# Fitting a nanobody to the helices of a pyrophosphatase

A tryptophan, with its broad double ring, marks this mostly helical site on a pyrophosphatase. The binder is a nanobody, whose three binding loops are CDR1, CDR2 and CDR3. Every structure and effect here comes from comparing computer predictions, and none is measured.

Target sequence: MTLNEMAEQIEAVANRYAQEINITRDDDWYVFKLQEELGELTQKFLMMSNRARQKGFSPEEIRRQFEDEVADTFSLVVLLARHFKVDLETAVDRKWFKYLKE

Starting nanobody: EVQLVESGGGLVQAGGSLRLSCAASGRPISRYNMGWFRQAPGKERTFVARIYAGDDATYYADSVKGRFTISRDNAKNTVYLQMNSLKPEDTAIYYCAAEDDTPFFGPTEYWGQGTQVTVSS

Modelled complex:
Amino acid sequence: MTLNEMAEQIEAVANRYAQEINITRDDDWYVFKLQEELGELTQKFLMMSNRARQKGFSPEEIRRQFEDEVADTFSLVVLLARHFKVDLETAVDRKWFKYLKE
Amino acid sequence: EVQLVESGGGLVQAGGSLRLSCAASGRPISRYNMGWFRQAPGKERTFVARIYAGDDATYYADSVKGRFTISRDNAKNTVYLQMNSLKPEDTAIYYCAAEDDTPFFGPTEYWGQGTQVTVSS
């Protein structure tokens, strides 16, 4: 599955639920939602490292939740890029992969 | 919106067995992480068992491990709690719960009305 194919499926899911709850995903939504998702990822990290309440979950369940938050954060970055018409592969190639040429 | 109705509770002797059922309507349970919780008189509701959507991974409270088994039957839209080797300490109202953890927009929890389980010594 290509990154673009994955982005299309992630968008289909996000669009379905945004319509169900009548939310408009404007420019601000993507930026603010990314900060929210980073906060949720941080919370699971604190729980996983025993620096926050375990809330009755086992260590295995907390790890699962952390993995889910990583997936949510990645998916939101992908959606943000799609919304602002950023070609992620081109941008990453330009910014990062040029350093592989040594 | 999913609606949950528990059944199968009752009075049972210590060492006995019961099977609780949680019938769901409105939406398929295959979408939800499903769980059983219980509340003893004068106490807070506590976790008993959970089964996750997708992979059906199960997790149990330490006090019930080896004695209780959670399962689901997607065709019947029903979740079960098989309770074996019951102890008086298992006496409680048992609640079924569904968690809809949609990406970016969840979680939402749905609860049943509860079913009484009384274990006599």

Residues are numbered sequentially along each chain, not by an antibody scheme. Each step mutates the parent, the best design so far, and only a predicted improvement replaces it.

## The helical pocket and the charged patch

Step 1. How does the binder mutation F104->N change predicted binding?

Prediction: It erodes binding. In the parent, this CDR3 phenylalanine fills a pocket lined by target A14, K33, E37, D72, S75, L76 and L79, and its backbone hydrogen-bonds to K33. With asparagine, the model cannot place the binder reliably. A small polar side chain probably leaves too much of the pocket empty.

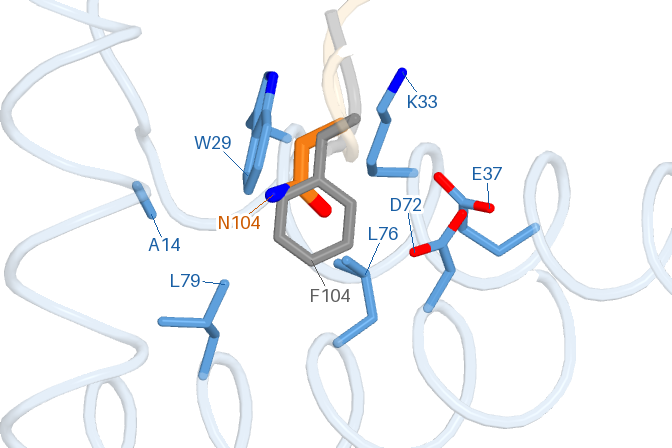
F104->N among target W29, K33, E37, D72, L76 and L79, with the old side chain gray, the new one orange and target residues blue. Each close-up shows one of several predicted models, with close polar atoms joined by dashes; the text goes by what most predictions agree on, which may be fewer bonds.

Step 2. Do R31->I and F104->W together favour binding or disfavour it?

Prediction: Neither, it seems. Tryptophan keeps the pocket contacts, reaches target I10 and W29, and hydrogen-bonds to the backbone of D72. In CDR1, isoleucine gives up the arginine's contact with target Y17. The pocket appears to accept a larger ring, though a gain and a loss could be cancelling.

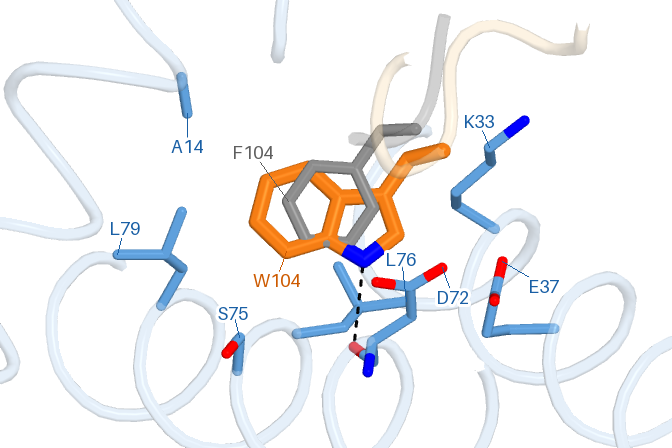
F104->W among target A14, K33, E37, D72, L76 and L79.

Step 3. Would Y52->A make a stronger or a weaker candidate?

Prediction: Weaker, it seems. This CDR2 tyrosine lies against target E61 and R64 and hydrogen-bonds to E61. Alanine has neither ring nor hydroxyl, which may be why the variant has no dependable binding arrangement.

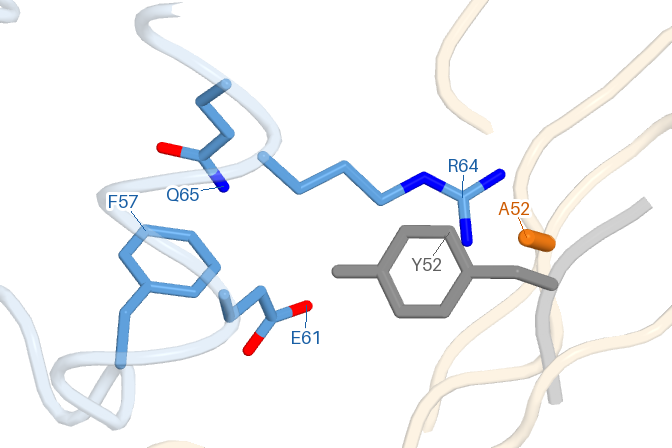
Y52->A near target F57, E61, R64 and Q65.

## Around the three loops

Step 4. Claim: the P107->N variant and the parent should bind about equally. True or false?

Prediction: False; the variant binds better and becomes the parent. Neither residue at this CDR3 position holds a lasting contact with the target, and binder F104 even loses target A14, so contacts do not explain the gain. Removing a rigid proline may let the loop settle differently.

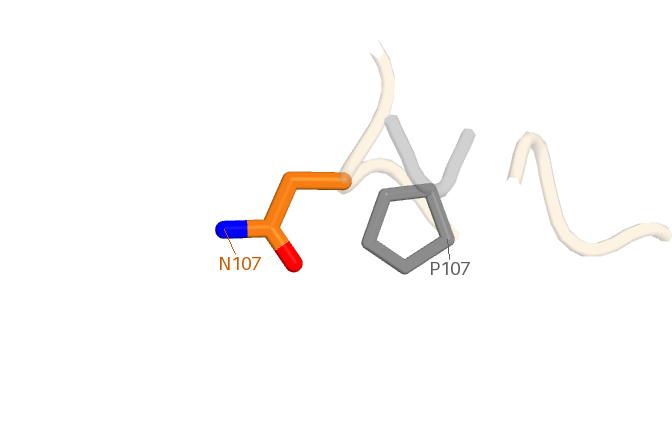
P107->N, with no target residue close enough to draw.

Step 5. What does R27->K do to predicted binding?

Prediction: It leaves binding about as it is. In the current parent, this CDR1 arginine forms a salt bridge with target E20, which the shorter lysine only grazes. That bridge seems to contribute little.

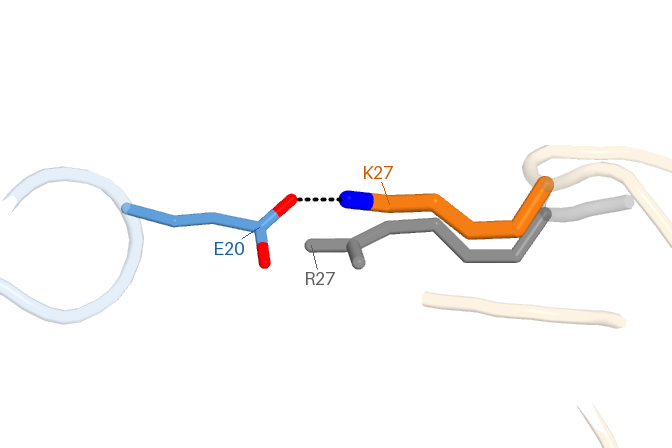
R27->K beside target E20.

Step 6. Does pairing R31->L with Y52->A favour binding or disfavour it?

Prediction: It strongly disfavours it. Leucine loses the arginine's contact with target Y17 and its salt bridge to E20. Alanine lets go of target E61 and only brushes R64. New contacts from binder F47 and Y59 do not compensate. The result agrees with step 3, but the leucine's share is uncertain.

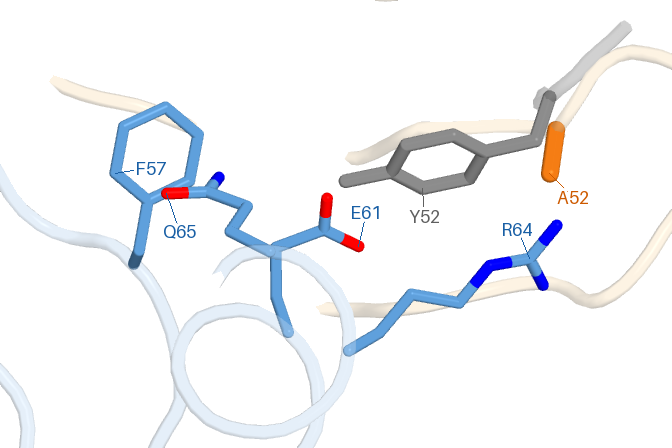
Y52->A near target F57, E61, R64 and Q65.

Step 7. Would A57->G make a stronger or a weaker candidate?

Prediction: Stronger, it seems, and it becomes the parent. The CDR2 alanine just skims target R64, and glycine makes no lasting contact. Elsewhere, binder F47 settles against target G56, F57 and E61, while binder R27 and R31 lose their bridges to target E20. Glycine's flexibility and lack of a side chain may allow a better seating.

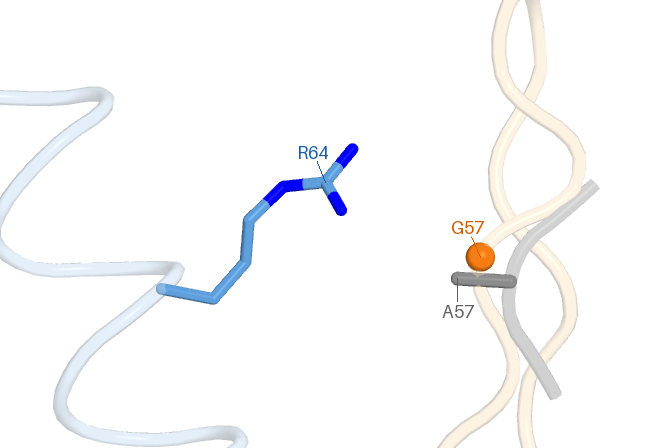
A57->G beside target R64.

## Near target R64 and Y17

Step 8. Claim: the D55->Q variant and the parent should bind about equally. True or false?

Prediction: False; the variant binds worse. The CDR2 aspartate forms a salt bridge with target R64, whereas neutral glutamine finds no steady partner. Binder D56 takes up a bridge to R64, apparently an incomplete substitute.

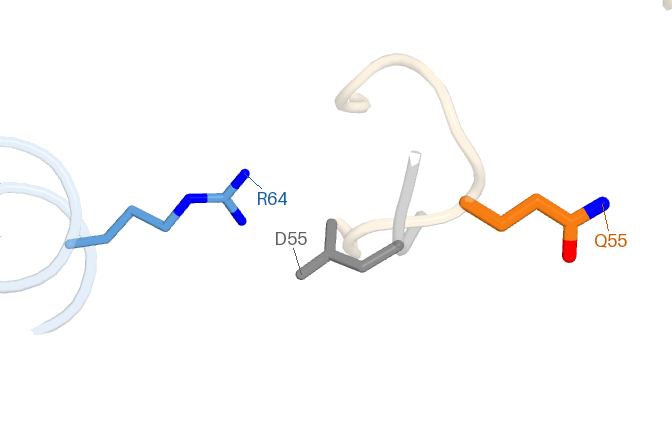
D55->Q beside target R64.

Step 9. How does T102->D change predicted binding?

Prediction: It erodes binding severely. The CDR3 threonine rests on target Y17, and aspartate loses that contact. Binder F104 picks up Y17, but binder F47 and R50 lose packing against target E61. A charged group that prefers water is probably a poor match for the aromatic surface of Y17.

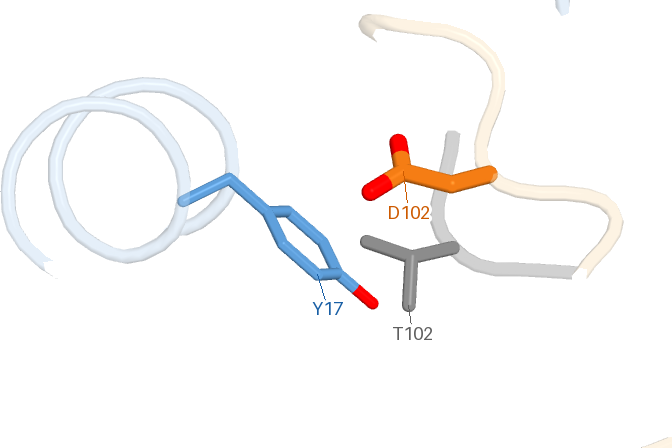
T102->D beside target Y17.

Step 10. Does F105->Y favour binding or disfavour it?

Prediction: It disfavours it. This CDR3 phenylalanine nestles among target A14, Y17, A18, I21, I23 and W29, and tyrosine keeps only Y17 and I21. This largely nonpolar hollow seems to lack room, or a bonding partner, for the added hydroxyl.

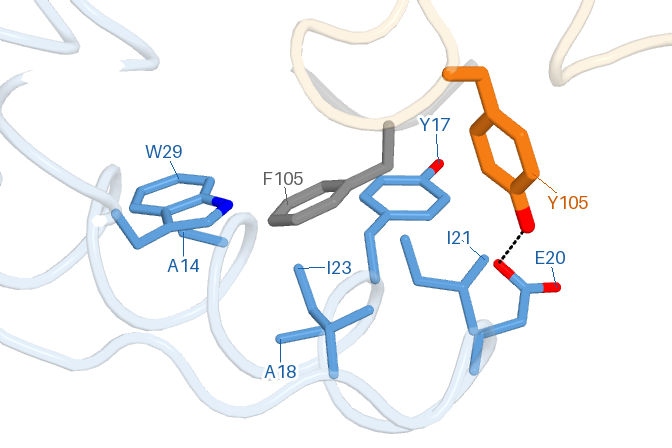
F105->Y among target A14, Y17, A18, I21, I23 and W29.

Step 11. Would D55->N make a stronger or a weaker candidate?

Prediction: Much weaker, it seems. Asparagine has nearly the shape of aspartate but no charge, and the salt bridge to target R64 disappears. Together with step 8, this suggests that the negative charge is what matters. The larger drop here may reflect the absence of a substitute bridge from binder D56.

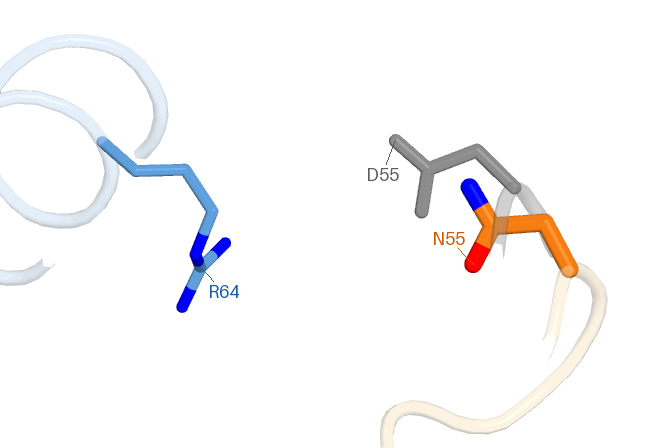
D55->N beside target R64.

Step 12. Claim: a variant with R31->K and Y59->M should bind about as well as the parent. True or false?

Prediction: False; the variant binds far worse. In CDR2, methionine still lies against target E60, E61 and R64 but loses the tyrosine's hydrogen bond to R64. Lysine makes no lasting contact, where the arginine sits near the like charge of target R16. The lost bond is a plausible cause, but the two mutations cannot be separated.

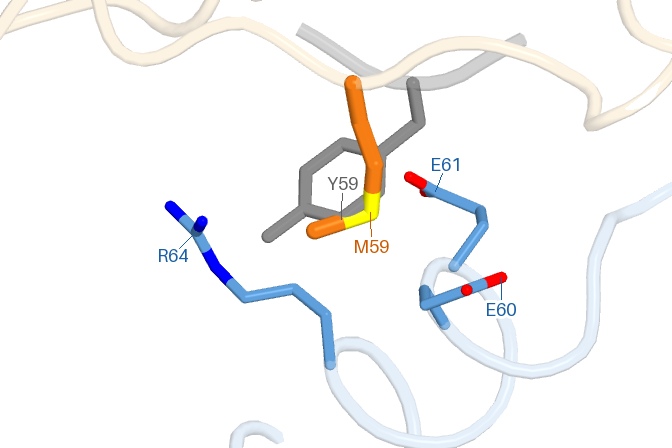
Y59->M against target E60, E61 and R64.

## CDR3 against the helices

Step 13. What do T102->M and F104->Y together do to predicted binding?

Prediction: They boost binding, and both pass into the new parent. Methionine keeps the contact with target Y17, offering it a longer nonpolar side chain. Tyrosine preserves the pocket contacts and adds hydrogen bonds to the backbone of target D72 and L76, so a polar group finds partners here. Binder P103 also gains target Y17 and binder F105 gains R25, while binder F47 loses its packing. Either mutation, or both, could be responsible.

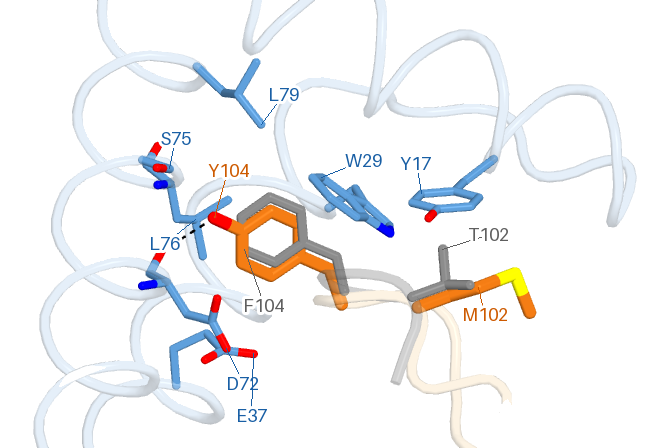
T102->M and F104->Y with target Y17, W29, E37, D72, S75, L76 and L79.

Step 14. Do A53->P and F105->S together favour binding or disfavour it?

Prediction: They strongly disfavour it. Serine keeps only target Y17 from the phenylalanine's hollow, and the binder shifts position. Proline in CDR2 loses the alanine's faint contact with target R64. The emptied hollow is the likelier cause, though proline could also distort its loop.

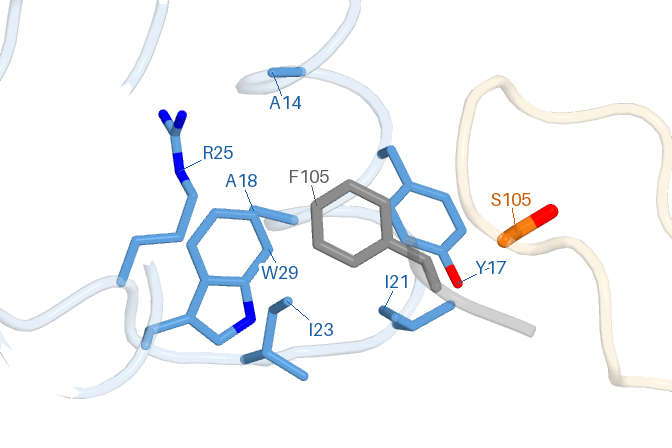
F105->S among target A14, Y17, A18, I21, I23, R25 and W29.

Step 15. Would Y52->S with Y104->S make a stronger or a weaker candidate?

Prediction: Much weaker, it seems. The model finds no trustworthy placement once both rings are gone, one from target E61 and R64 and the other from the pocket by L76 and L79. Serine keeps a hydroxyl but probably lacks the reach and bulk to replace either tyrosine, in line with steps 1 and 3.

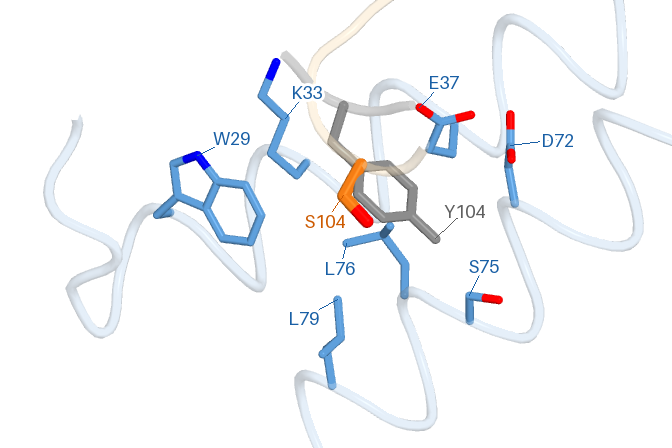
Y104->S among target W29, K33, E37, D72, L76 and L79.

Step 16. Claim: a variant with A53->L and F105->I should bind about as well as the parent. True or false?

Prediction: False; the variant binds far worse. Isoleucine touches only target I21 in the hollow, and leucine loses the alanine's slight contact with target R64. Nonpolar character alone seems unable to replace the flat ring, although the leucine may add to the loss.

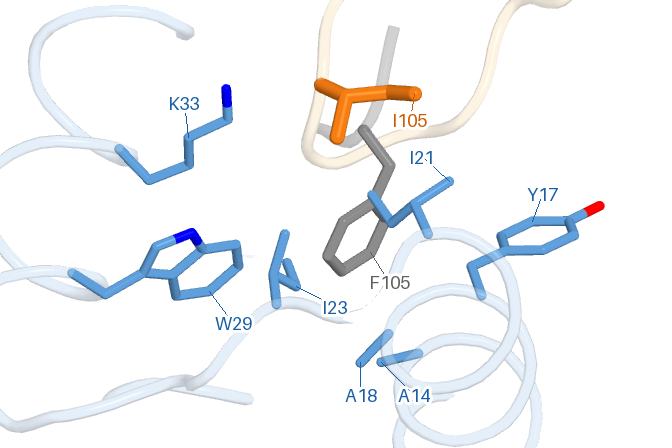
F105->I among target A14, Y17, A18, I21, I23 and W29.

## CDR2 against the charged patch

Step 17. How does Y59->H change predicted binding?

Prediction: It erodes binding sharply. Histidine lies against target E60, E61 and R64 just as tyrosine does, so its contacts do not explain the drop. Nearby, binder D62 approaches the like charge of target E60, while binder K65 forms a salt bridge with E60.

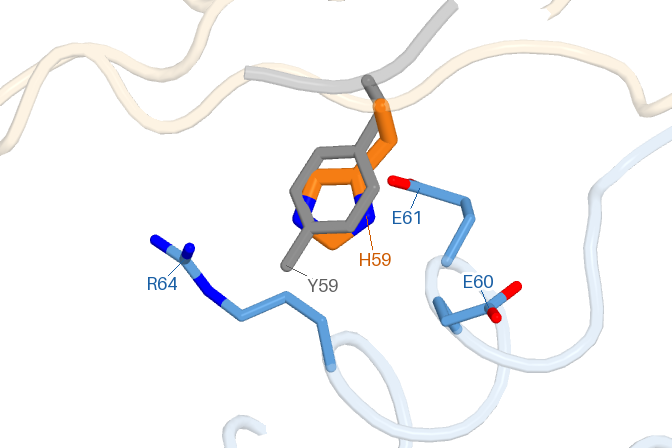
Y59->H against target E60, E61 and R64.

Step 18. Does combining R50->E with F105->S favour binding or disfavour it?

Prediction: It strongly disfavours it, leaving no reliable model of the complex. The CDR2 arginine forms a salt bridge with target E61, which glutamate would be expected to repel. Serine again removes the ring from the hollow by target W29, so the cost of the charge reversal alone is unknown.

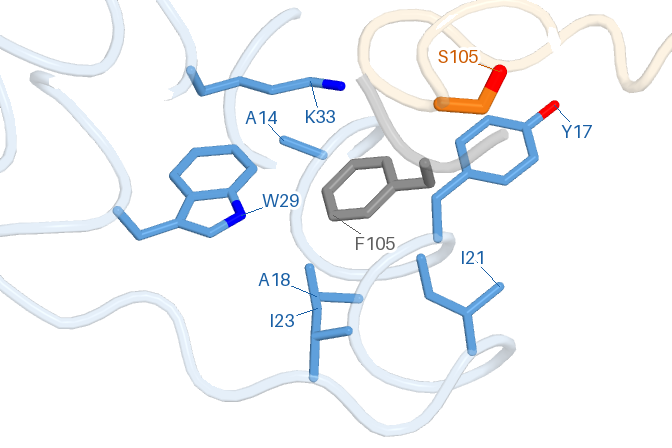
F105->S among target A14, Y17, A18, I21, I23 and W29.

Step 19. Would G57->A make a stronger or a weaker candidate?

Prediction: Weaker, it seems. Both residues only skim target R64, but with alanine restored, binder Y52 loses its packing on target E61. As in step 7, glycine appears to help indirectly, by letting its neighbours sit well.

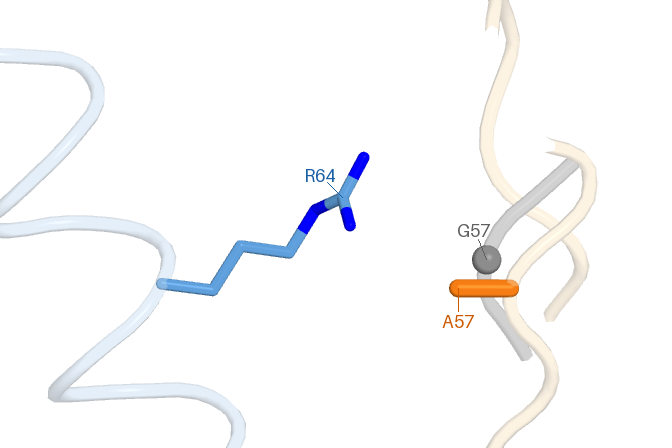
G57->A beside target R64.

## What this target wants from a binder

The best design comes from step 13 and carries A57->G, T102->M, F104->Y and P107->N. It is predicted to bind far better than the starting nanobody, with a confidently modelled interface.

Final nanobody: EVQLVESGGGLVQAGGSLRLSCAASGRPISRYNMGWFRQAPGKERTFVARIYAGDDGTYYADSVKGRFTISRDNAKNTVYLQMNSLKPEDTAIYYCAAEDDMPYFGNTEYWGQGTQVTVSS

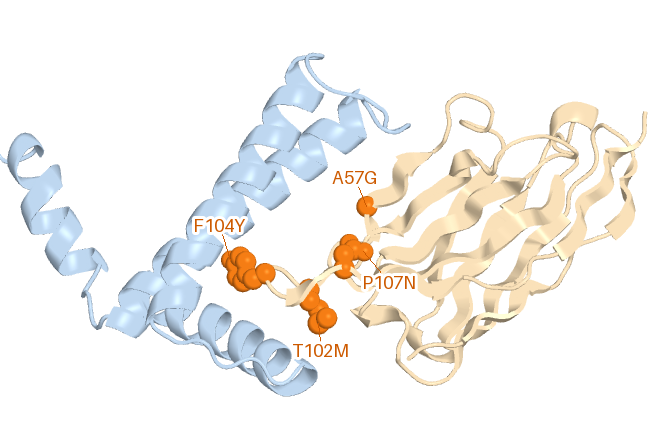
The whole final complex, with the target pale blue, the binder pale orange and the side chains that differ from the start as orange spheres.

In CDR3, the predictions favour two neighbouring aromatic rings. Binder position 104 needs a large one for the pocket by target D72, L76 and L79, and the best design uses tyrosine, which also bonds to the target backbone. Position 105 favours phenylalanine for the hollow by target I21 and W29, where even an added hydroxyl is unwelcome. Position 102 suits an uncharged side chain that rests on target Y17.

In CDR2, the predictions favour tyrosines at binder positions 52 and 59 against target E61 and R64, and aspartate at 55 to pair with R64. The best design also keeps binder R50 paired with target E61, though that residue is never tested alone. Glycine at binder 57 and asparagine at 107 help with little or no direct contact, while the CDR1 bridges to target E20 appear less important.

The changes to avoid, according to the predictions, are small side chains in place of the interface rings, loss of the charge at binder position 55, and aspartate at 102.